Editing an antibody against an actinomycete carrier domain

The surface this antibody covered was mostly helical: a patch of aliphatic and aromatic side chains, bordered by polar and charged residues and a glutamine-bearing loop. It belonged to a carrier domain-containing protein from Actinomycetes.

The target sequence: MTEIDQGGLSRAEVEKRVAAIWSDVLHMPQDRPDATFFELQGQSISAVRIITRIEDELGVVVDVGLIFEDPDLATFTAAVVAAAGQDAQAAKPA

The starting antibody Fv: VH: QVQLVQSGAEVKKPGSSVKVSCKASGGTFSIFGVHWVRQAPGQGLEWMGIILPIFDFAYYNQRFKGRVTITADESTSTAYMELSSLRSEDTAVYYCARDDLIGDYFLPGAVWGQGTLVTVSS VL: DIVMTQTPLSLSVTPGQPASISCRSSQSLLGGGGINALHWYLQKPGQSPQLLIYEASNRASGVPDRFSGSGSGTDFTLKISRVEAEDVGVYYCMQTGGRSYTFGQGTKLEIK

The two are predicted to dock like this:
């Protein structure tokens, strides 16, 4: 696998679990894969649930402001993957 | 049994600022959004914005862009709303309101403060 | 912003009679899982608003069962099966399906 993440979780596994969390919390219908956070009626408590589950399950700290910029799943997932890479980079010895 | 107690009435001059407090007692403070809503005399309700205390993150109605700042202090379970560059049309009762959950059901504005009258006059 | 339109803006009801208040949104409030982001509040004279109905049809704690909410998408109704004197006040619908939350104009309910 050419996409092994340096923190122990692959990029593909991060993407899969972010999609699961997002879809579960926002009740994302299968016929609207490009719907944004607010289009899925995301609000304060759904943002709390998504961000805390990502931290608990993946160990990735994500800036909550990113979700209130009204991303779709693909955009939000890219932000989480980027944050996961930063955590892995910070943990490496020089 | 959550209660929200707001600071007292204020009289302000045009061009000044006001900061209203909203202290929560009982229950968990950090995970529930706290909204600010105002009501001009004889008028309806207008949503101003929300703070998520757990993230120290505020999100605003664009109508107030740059004039409203919403903050929270978790150590005192208190939310604040500051409105700047006051004008006479900002005379209103300002309410805080907190969200709740029952199971998976979202209850926006489940609990309200008593309201704070802000009067802007020269 | 999603515009919320209430009708009527005022109604006067004989005690014991039913009342019905309509709320229309400029955009659908129906979300994932079949949940409508529409809520009803009552502001009694001299009081803060209080939540009556959340997610279109669920009564908040302590709200009498003579209050009911219905509707989906863009059209919603609050009904009071038998109006009592304590029901006097202004009723607001509110949406949480958009970027900013918005209220209807309010419906003032009076007793004849």
């Amino acid at each position: 696998m050419t996409e092994i993440d340096q923190g122990g979780l692959s990029r593909a596994e991060v993407e899969k679990r972010v999609a699961a969390i997002w879809s579960d919390v926002l009740h994302m219908p299968q016929d609207r894969p490009d719907a944004t956070f607010f289009e899925l009626q995301g609000q304060s408590i759904s943002a709390v649930r998504i961000i805390t589950r990502i931290e608990d399950e993946l160990g990735v700290v994500v800036d909550v402001g990113l979700i209130f910029e009204d991303p779709d799943l693909a955009t939000f997932t890219a932000a989480v993957v980027a944050a996961a890479g930063q955590d892995a980079q910070a943990a490496k010895p020089a | 049994q959550v209660q929200l107690v707001q600071s007292g009435a204020e009289v302000k001059k045009p061009g000044s600022s006001v900061k209203v407090s909203c202290k929560a007692s009982g229950g968990t403070f950090s995970i529930f959004g706290v909204h600010w809503v105002r009501q001009a005399p004889g008028q309806g309700l207008e949503w101003m914005g929300i703070i998520l205390p757990i993230f120290d993150f505020a999100y605003y109605n664009q109508r107030f862009k740059g004039r409203v700042t919403i903050t929270a202090d978790e150590s005192t379970s208190t939310a604040y709303m500051e409105l700047s560059s006051l004008r006479s049309e900002d005379t209103a009762v300002y309410y805080c309101a907190r969200d709740d959950l029952i199971g998976d059901y979202f209850l926006p504005g489940a609990v309200w403060g008593q309201g704070t009258l802000v009067t802007v006059s020269s | 912003d999603i515009v919320m339109t209430q009708t009527p803006l005022s109604l006067s009801v004989t005690p014991g009679q039913p009342a019905s208040i309509s709320c229309r949104s400029s955009q659908s409030l129906l979300g994932g899982g079949g949940i409508n982001a529409l809520h009803w509040y009552l502001q009694k004279p001299g009081q803060s608003p209080q939540l009556l109905i959340y997610e279109a049809s669920n009564r908040a704690s302590g709200v009498p069962d003579r209050f009911s909410g219905s509707g989906s998408g863009t059209d919603f109704t609050l009904k009071i099966s038998r109006v009592e004197a304590e029901d006097v006040g202004v009723y607001y619908c509110m949406q949480t399906g958009g970027r900013s939350y918005t209220f209807g104009q309010g419906t003032k309910l009076e007793i004849k």

Structures and outcomes alike were computed, not measured, so each statement about binding is a prediction from a modeled interface. Antibody residues carry H: or L: for the heavy or light chain and are numbered sequentially along each. Target residues have no prefix. Each variant was made from, and compared with, the best design so far, called the template.

The predicted verdict on L:G98→T was essentially unchanged binding. Glycine at this CDR-L3 position only grazed F38, and so did threonine. Elsewhere H:F32 gained contact with I45, but the starting design remained the template.

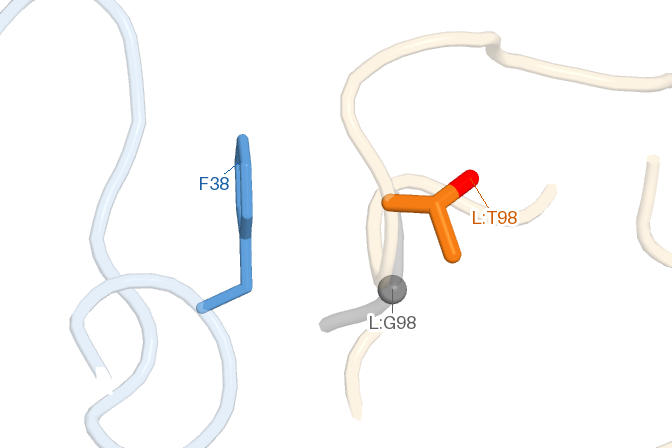
L:G98→T beside F38, with the old side chain in gray, the new one in orange and target residues in blue. These views use one predicted model apiece and draw its polar contacts as dashes; the description keeps to bonds found in a majority of the models.

The modeled interface after H:I54→K was plausibly more stable, and the edit was kept. In CDR-H2, isoleucine had brushed V48, whereas lysine brushed T52. Such light contacts do not explain the gain, though a charged side chain may suit a partly exposed position better.

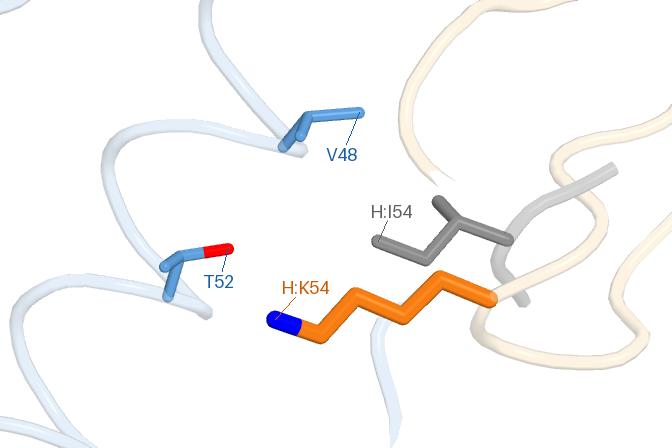
H:I54→K near V48 and T52.

H:F57→L left the predicted hold on the target far looser. This CDR-H2 ring had lain across V64, G65 and F68, and with leucine the antibody could not be placed reliably. A broad, flat ring probably covers the surface over G65 in a way that a branched side chain cannot. Phenylalanine stayed.

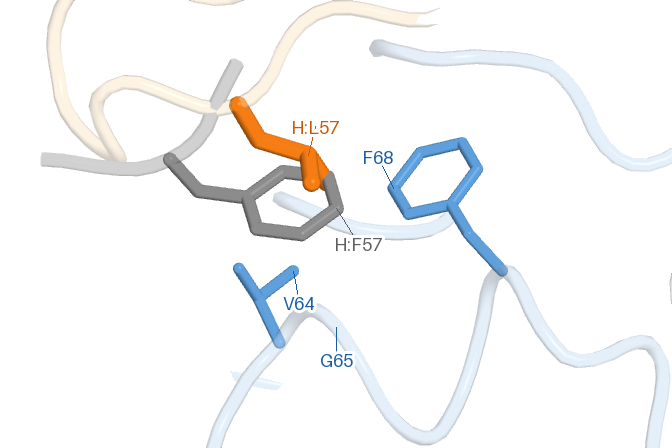
H:F57→L with V64, G65 and F68.

With H:F106→L applied, binding was expected to weaken sharply, and the edit was dropped. The CDR-H3 phenylalanine had spanned Q43 and I45, but leucine reached only I45, and H:L52 lost contact with V48. The ring's extra reach seems to have mattered.

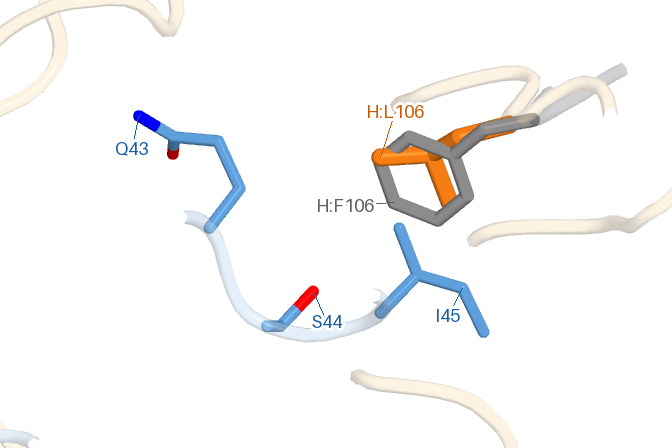
H:F106→L beside Q43, S44 and I45.

For L:H39→L, the computed verdict was about the same binding, so the template stood. The CDR-L1 histidine had skimmed Q43, while leucine made no lasting target contact. A hydrogen bond from H:D99 to S44, also seen in the starting design, reappeared without a net benefit.

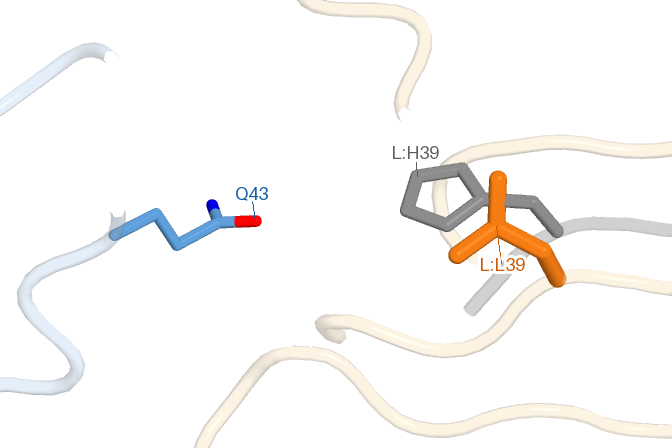
L:H39→L near Q43.

After L:G31→L, the modeled interface was plausibly less stable, and glycine was retained. Leucine in CDR-L1 rested against Q41 and Q43, where glycine had hardly met Q41. However, H:F106 lost its contact with Q43, and L:R99 its packing against D70. The added bulk may have displaced more useful interactions than it supplied.

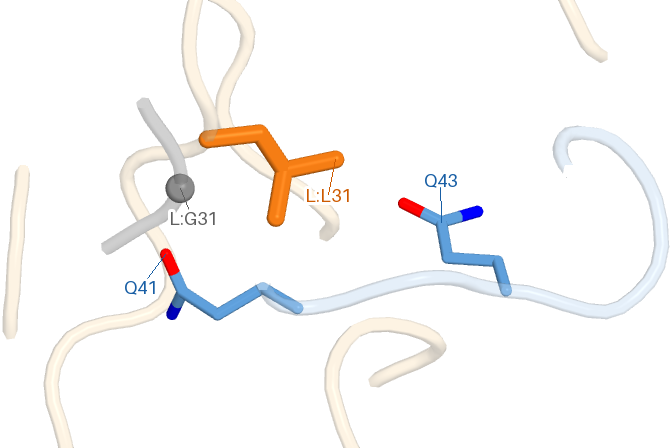
L:G31→L with Q41 and Q43.

L:G32→V left the predicted hold tighter and joined the template. Glycine had only grazed H27. Valine nestled among P29, A35, E39 and L40, and its backbone hydrogen-bonded to that of E39. A compact hydrophobic group plausibly anchored this flexible stretch of CDR-L1.

The changes spread further. H:I31 met V48, H:F32 met I45, and H:L52 moved from V48 to S44, while the hydrogen bonds from L:S28 to Q41 and L:T96 to Q43 disappeared. Some of the gain may therefore reflect a resettling of the whole antibody.

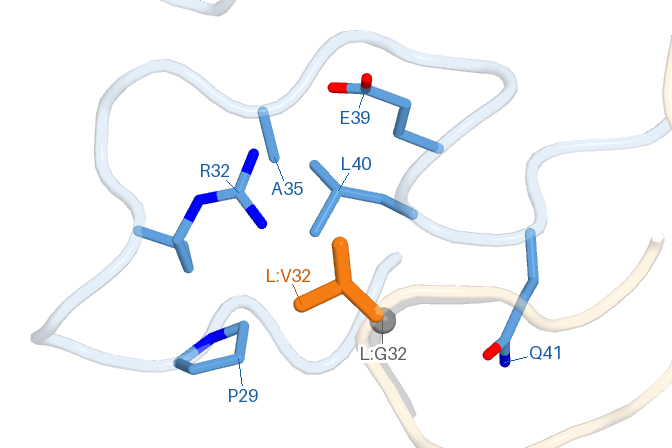
L:G32→V among P29, A35, E39 and L40, with the old binder laid onto the new pose.

When L:G98→T was applied to this template, binding was predicted to strengthen, and the edit was carried forward. Threonine, like glycine, still scarcely reached F38, but neighboring L:R99 gained contact with F68, while H:L52 left S44. Threonine may have shaped the loop in a way that paid off only once L:V32 was present.

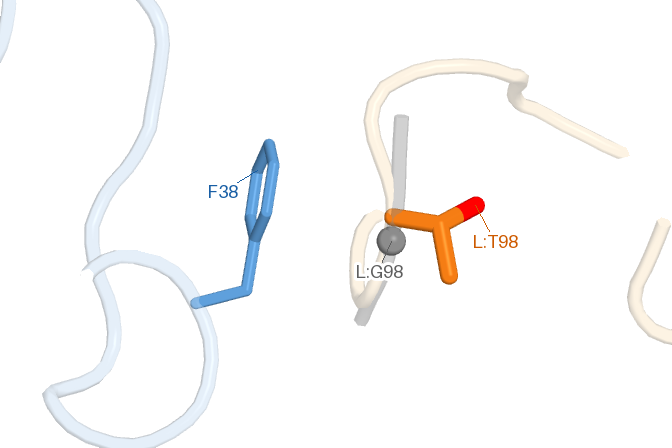
L:G98→T next to F38.

The predicted verdict on H:I31→D was no real change, and isoleucine stayed. It had leaned on V48 from CDR-H1, whereas aspartate only skimmed I45 and V48. That hydrophobic contact apparently contributed little.

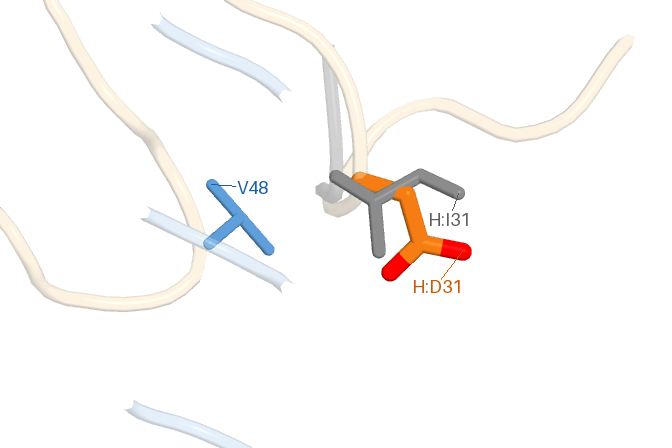
H:I31→D near V48.

The modeled interface after L:T98→D was plausibly as stable as before, so threonine remained. Both residues made only glancing contact with F38. Since aspartate served equally well, the earlier gain may have come from replacing flexible glycine more than from threonine's particular chemistry.

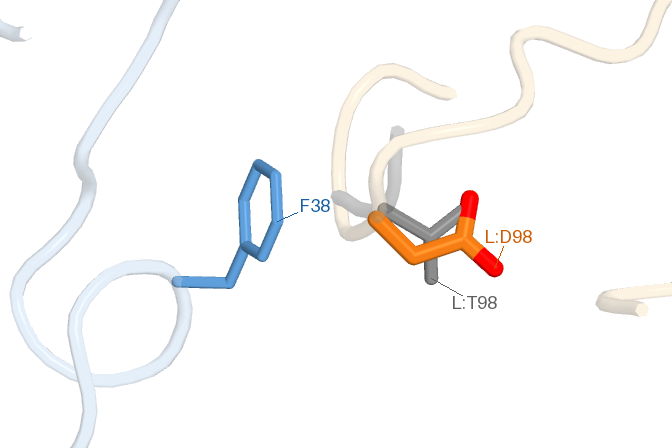
L:T98→D beside F38.

H:F55→L left the computed hold about as it was and was not adopted. Leucine covered the same V48, I51 and V64 as the CDR-H2 ring, suggesting that this patch did not need an aromatic partner. Among other shifts, H:K54 moved from T52 to V48, and backbone bonding to Q41 passed from L:G33 and L:G34 to L:V32.

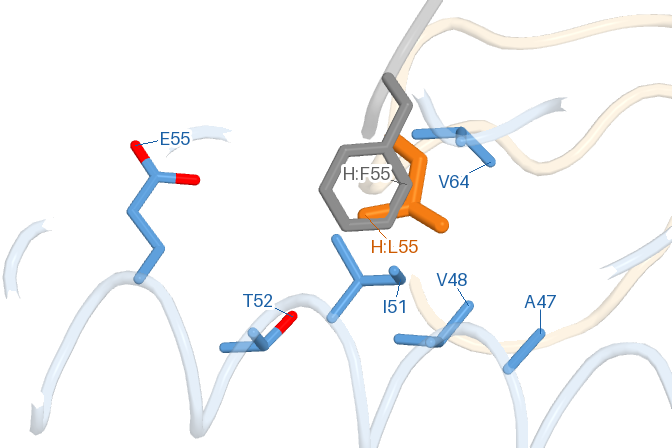
H:F55→L with V48, I51, V64 and their neighbors.

With H:F55→V, binding was expected to persist much as before, and the template stood. Even the smaller valine reached V48, I51 and V64. H:K54 gained contact with V48 as H:I31 lost it. Hydrophobic character seemed to count for more than size here.

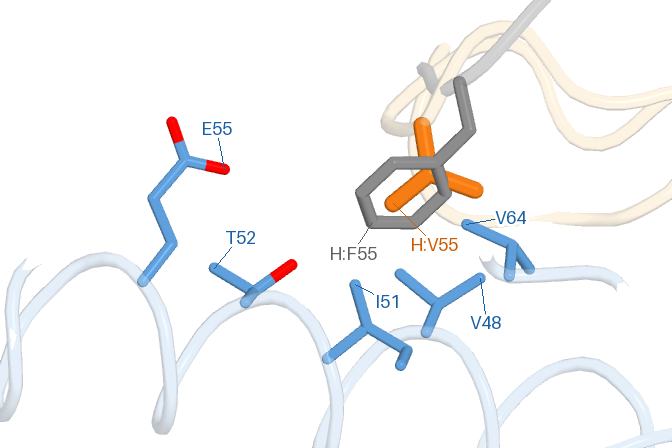
H:F55→V among V48, I51, T52, E55 and V64.

The computed verdict on L:I35→H was similar binding, so isoleucine was retained. Both CDR-L1 residues lay against Q41 and made a backbone hydrogen bond to it, a kind of bond that can survive a change of side chain. New contacts from H:D104 to H27, including a hydrogen bond, and from H:L52 to S44 brought no clear advantage.

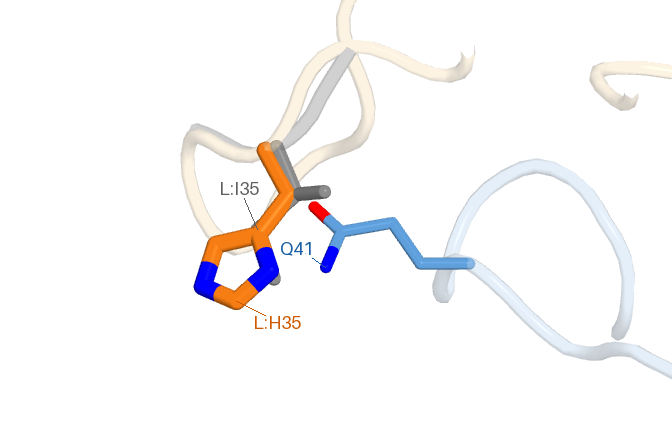
L:I35→H beside Q41.

After H:D99→N, the modeled interface was plausibly far less stable, and the edit was discarded. The CDR-H3 aspartate had hydrogen-bonded to S44, while the variant yielded no dependable binding geometry. Asparagine is nearly the same size, but it is neutral and replaces an acceptor oxygen with a donor group. The site probably relied on the carboxylate.

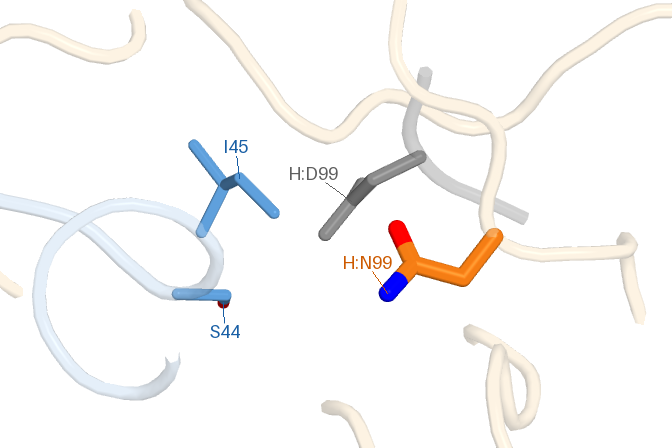
H:D99→N with S44 and I45.

L:R99→Q left the predicted hold roughly where it had been, and arginine stayed. From CDR-L3, arginine had pressed against F38 and F68 and formed a salt bridge with E69. Glutamine kept the F38 contact and hydrogen-bonded to the backbone of F68, while H:F32 lost I45. One polar interaction may have stood in for another.

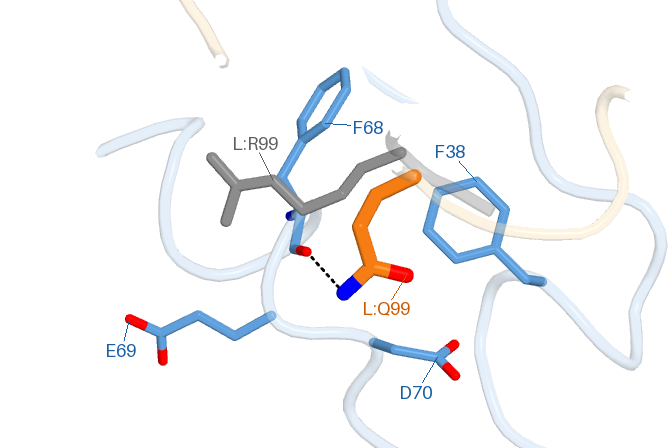
L:R99→Q near F38, F68, E69 and D70.

When L:G97→F was applied, binding was expected to stay about level, and the template was unchanged. Glycine had hardly reached F38, whereas the new CDR-L3 ring lay against F38 and E39. The contacts do not explain why the added packing earned nothing.

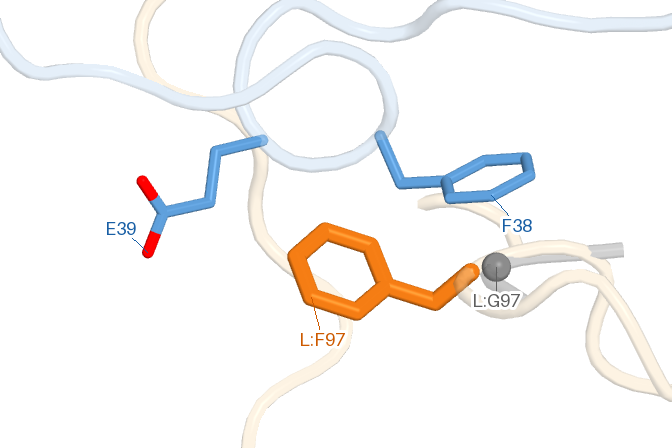
L:G97→F with F38 and E39.

The predicted verdict on L:T98→V was essentially unchanged binding, so threonine remained. Valine, similar in shape but lacking the hydroxyl, grazed F38 just as lightly. L:R99 lost F68, while H:L52 met S44 and the L:V32 backbone bonded to Q41. Neither the hydroxyl nor arginine's contact with F68 appeared indispensable.

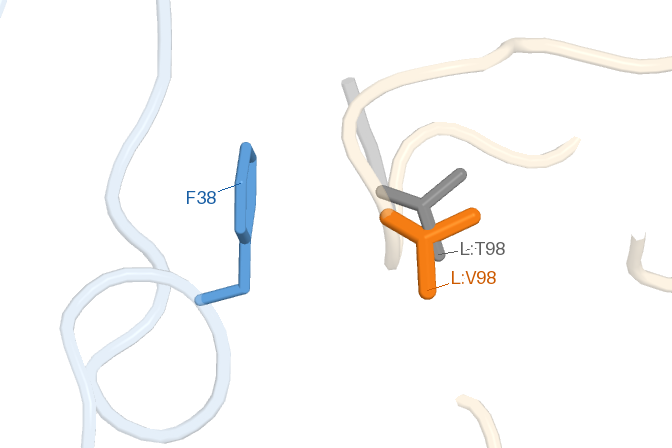
L:T98→V beside F38.

The best design overall carried H:I54→K + L:G32→V + L:G98→T. It was predicted to bind far better than the start, and its interface was modeled with confidence.

Its sequence: VH: QVQLVQSGAEVKKPGSSVKVSCKASGGTFSIFGVHWVRQAPGQGLEWMGIILPKFDFAYYNQRFKGRVTITADESTSTAYMELSSLRSEDTAVYYCARDDLIGDYFLPGAVWGQGTLVTVSS VL: DIVMTQTPLSLSVTPGQPASISCRSSQSLLGVGGINALHWYLQKPGQSPQLLIYEASNRASGVPDRFSGSGSGTDFTLKISRVEAEDVGVYYCMQTGTRSYTFGQGTKLEIK

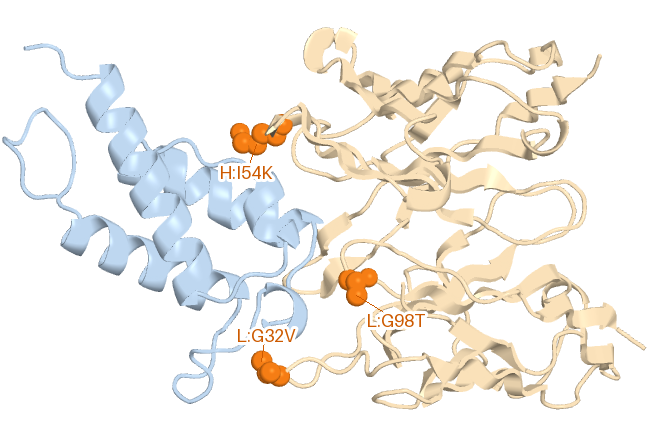
The whole final complex, with the target in pale blue, the antibody in pale orange and side chains that differ from the start as orange spheres.

For this target, the predictions favor a heavy-chain core with an aromatic ring at H:57 over V64, G65 and F68, another at H:106 across Q43 and I45, and aspartate at H:99 facing S44. At H:55, hydrophobic side chains of several sizes suit the patch formed by V48, I51 and V64. Around that core, they favor lysine over isoleucine at H:54, valine at L:32 against P29, E39 and L40, and threonine, aspartate or valine at L:98 once L:V32 is in place. L:99 accepts either arginine or glutamine beside F38.

They argue against leucine in place of either core ring, asparagine at H:99, and leucine's bulk at L:31 near Q41 and Q43. Extra contact alone is a poor guide, as L:31 and L:97 showed, so a new side chain is best judged together with what happens to the rest of the interface.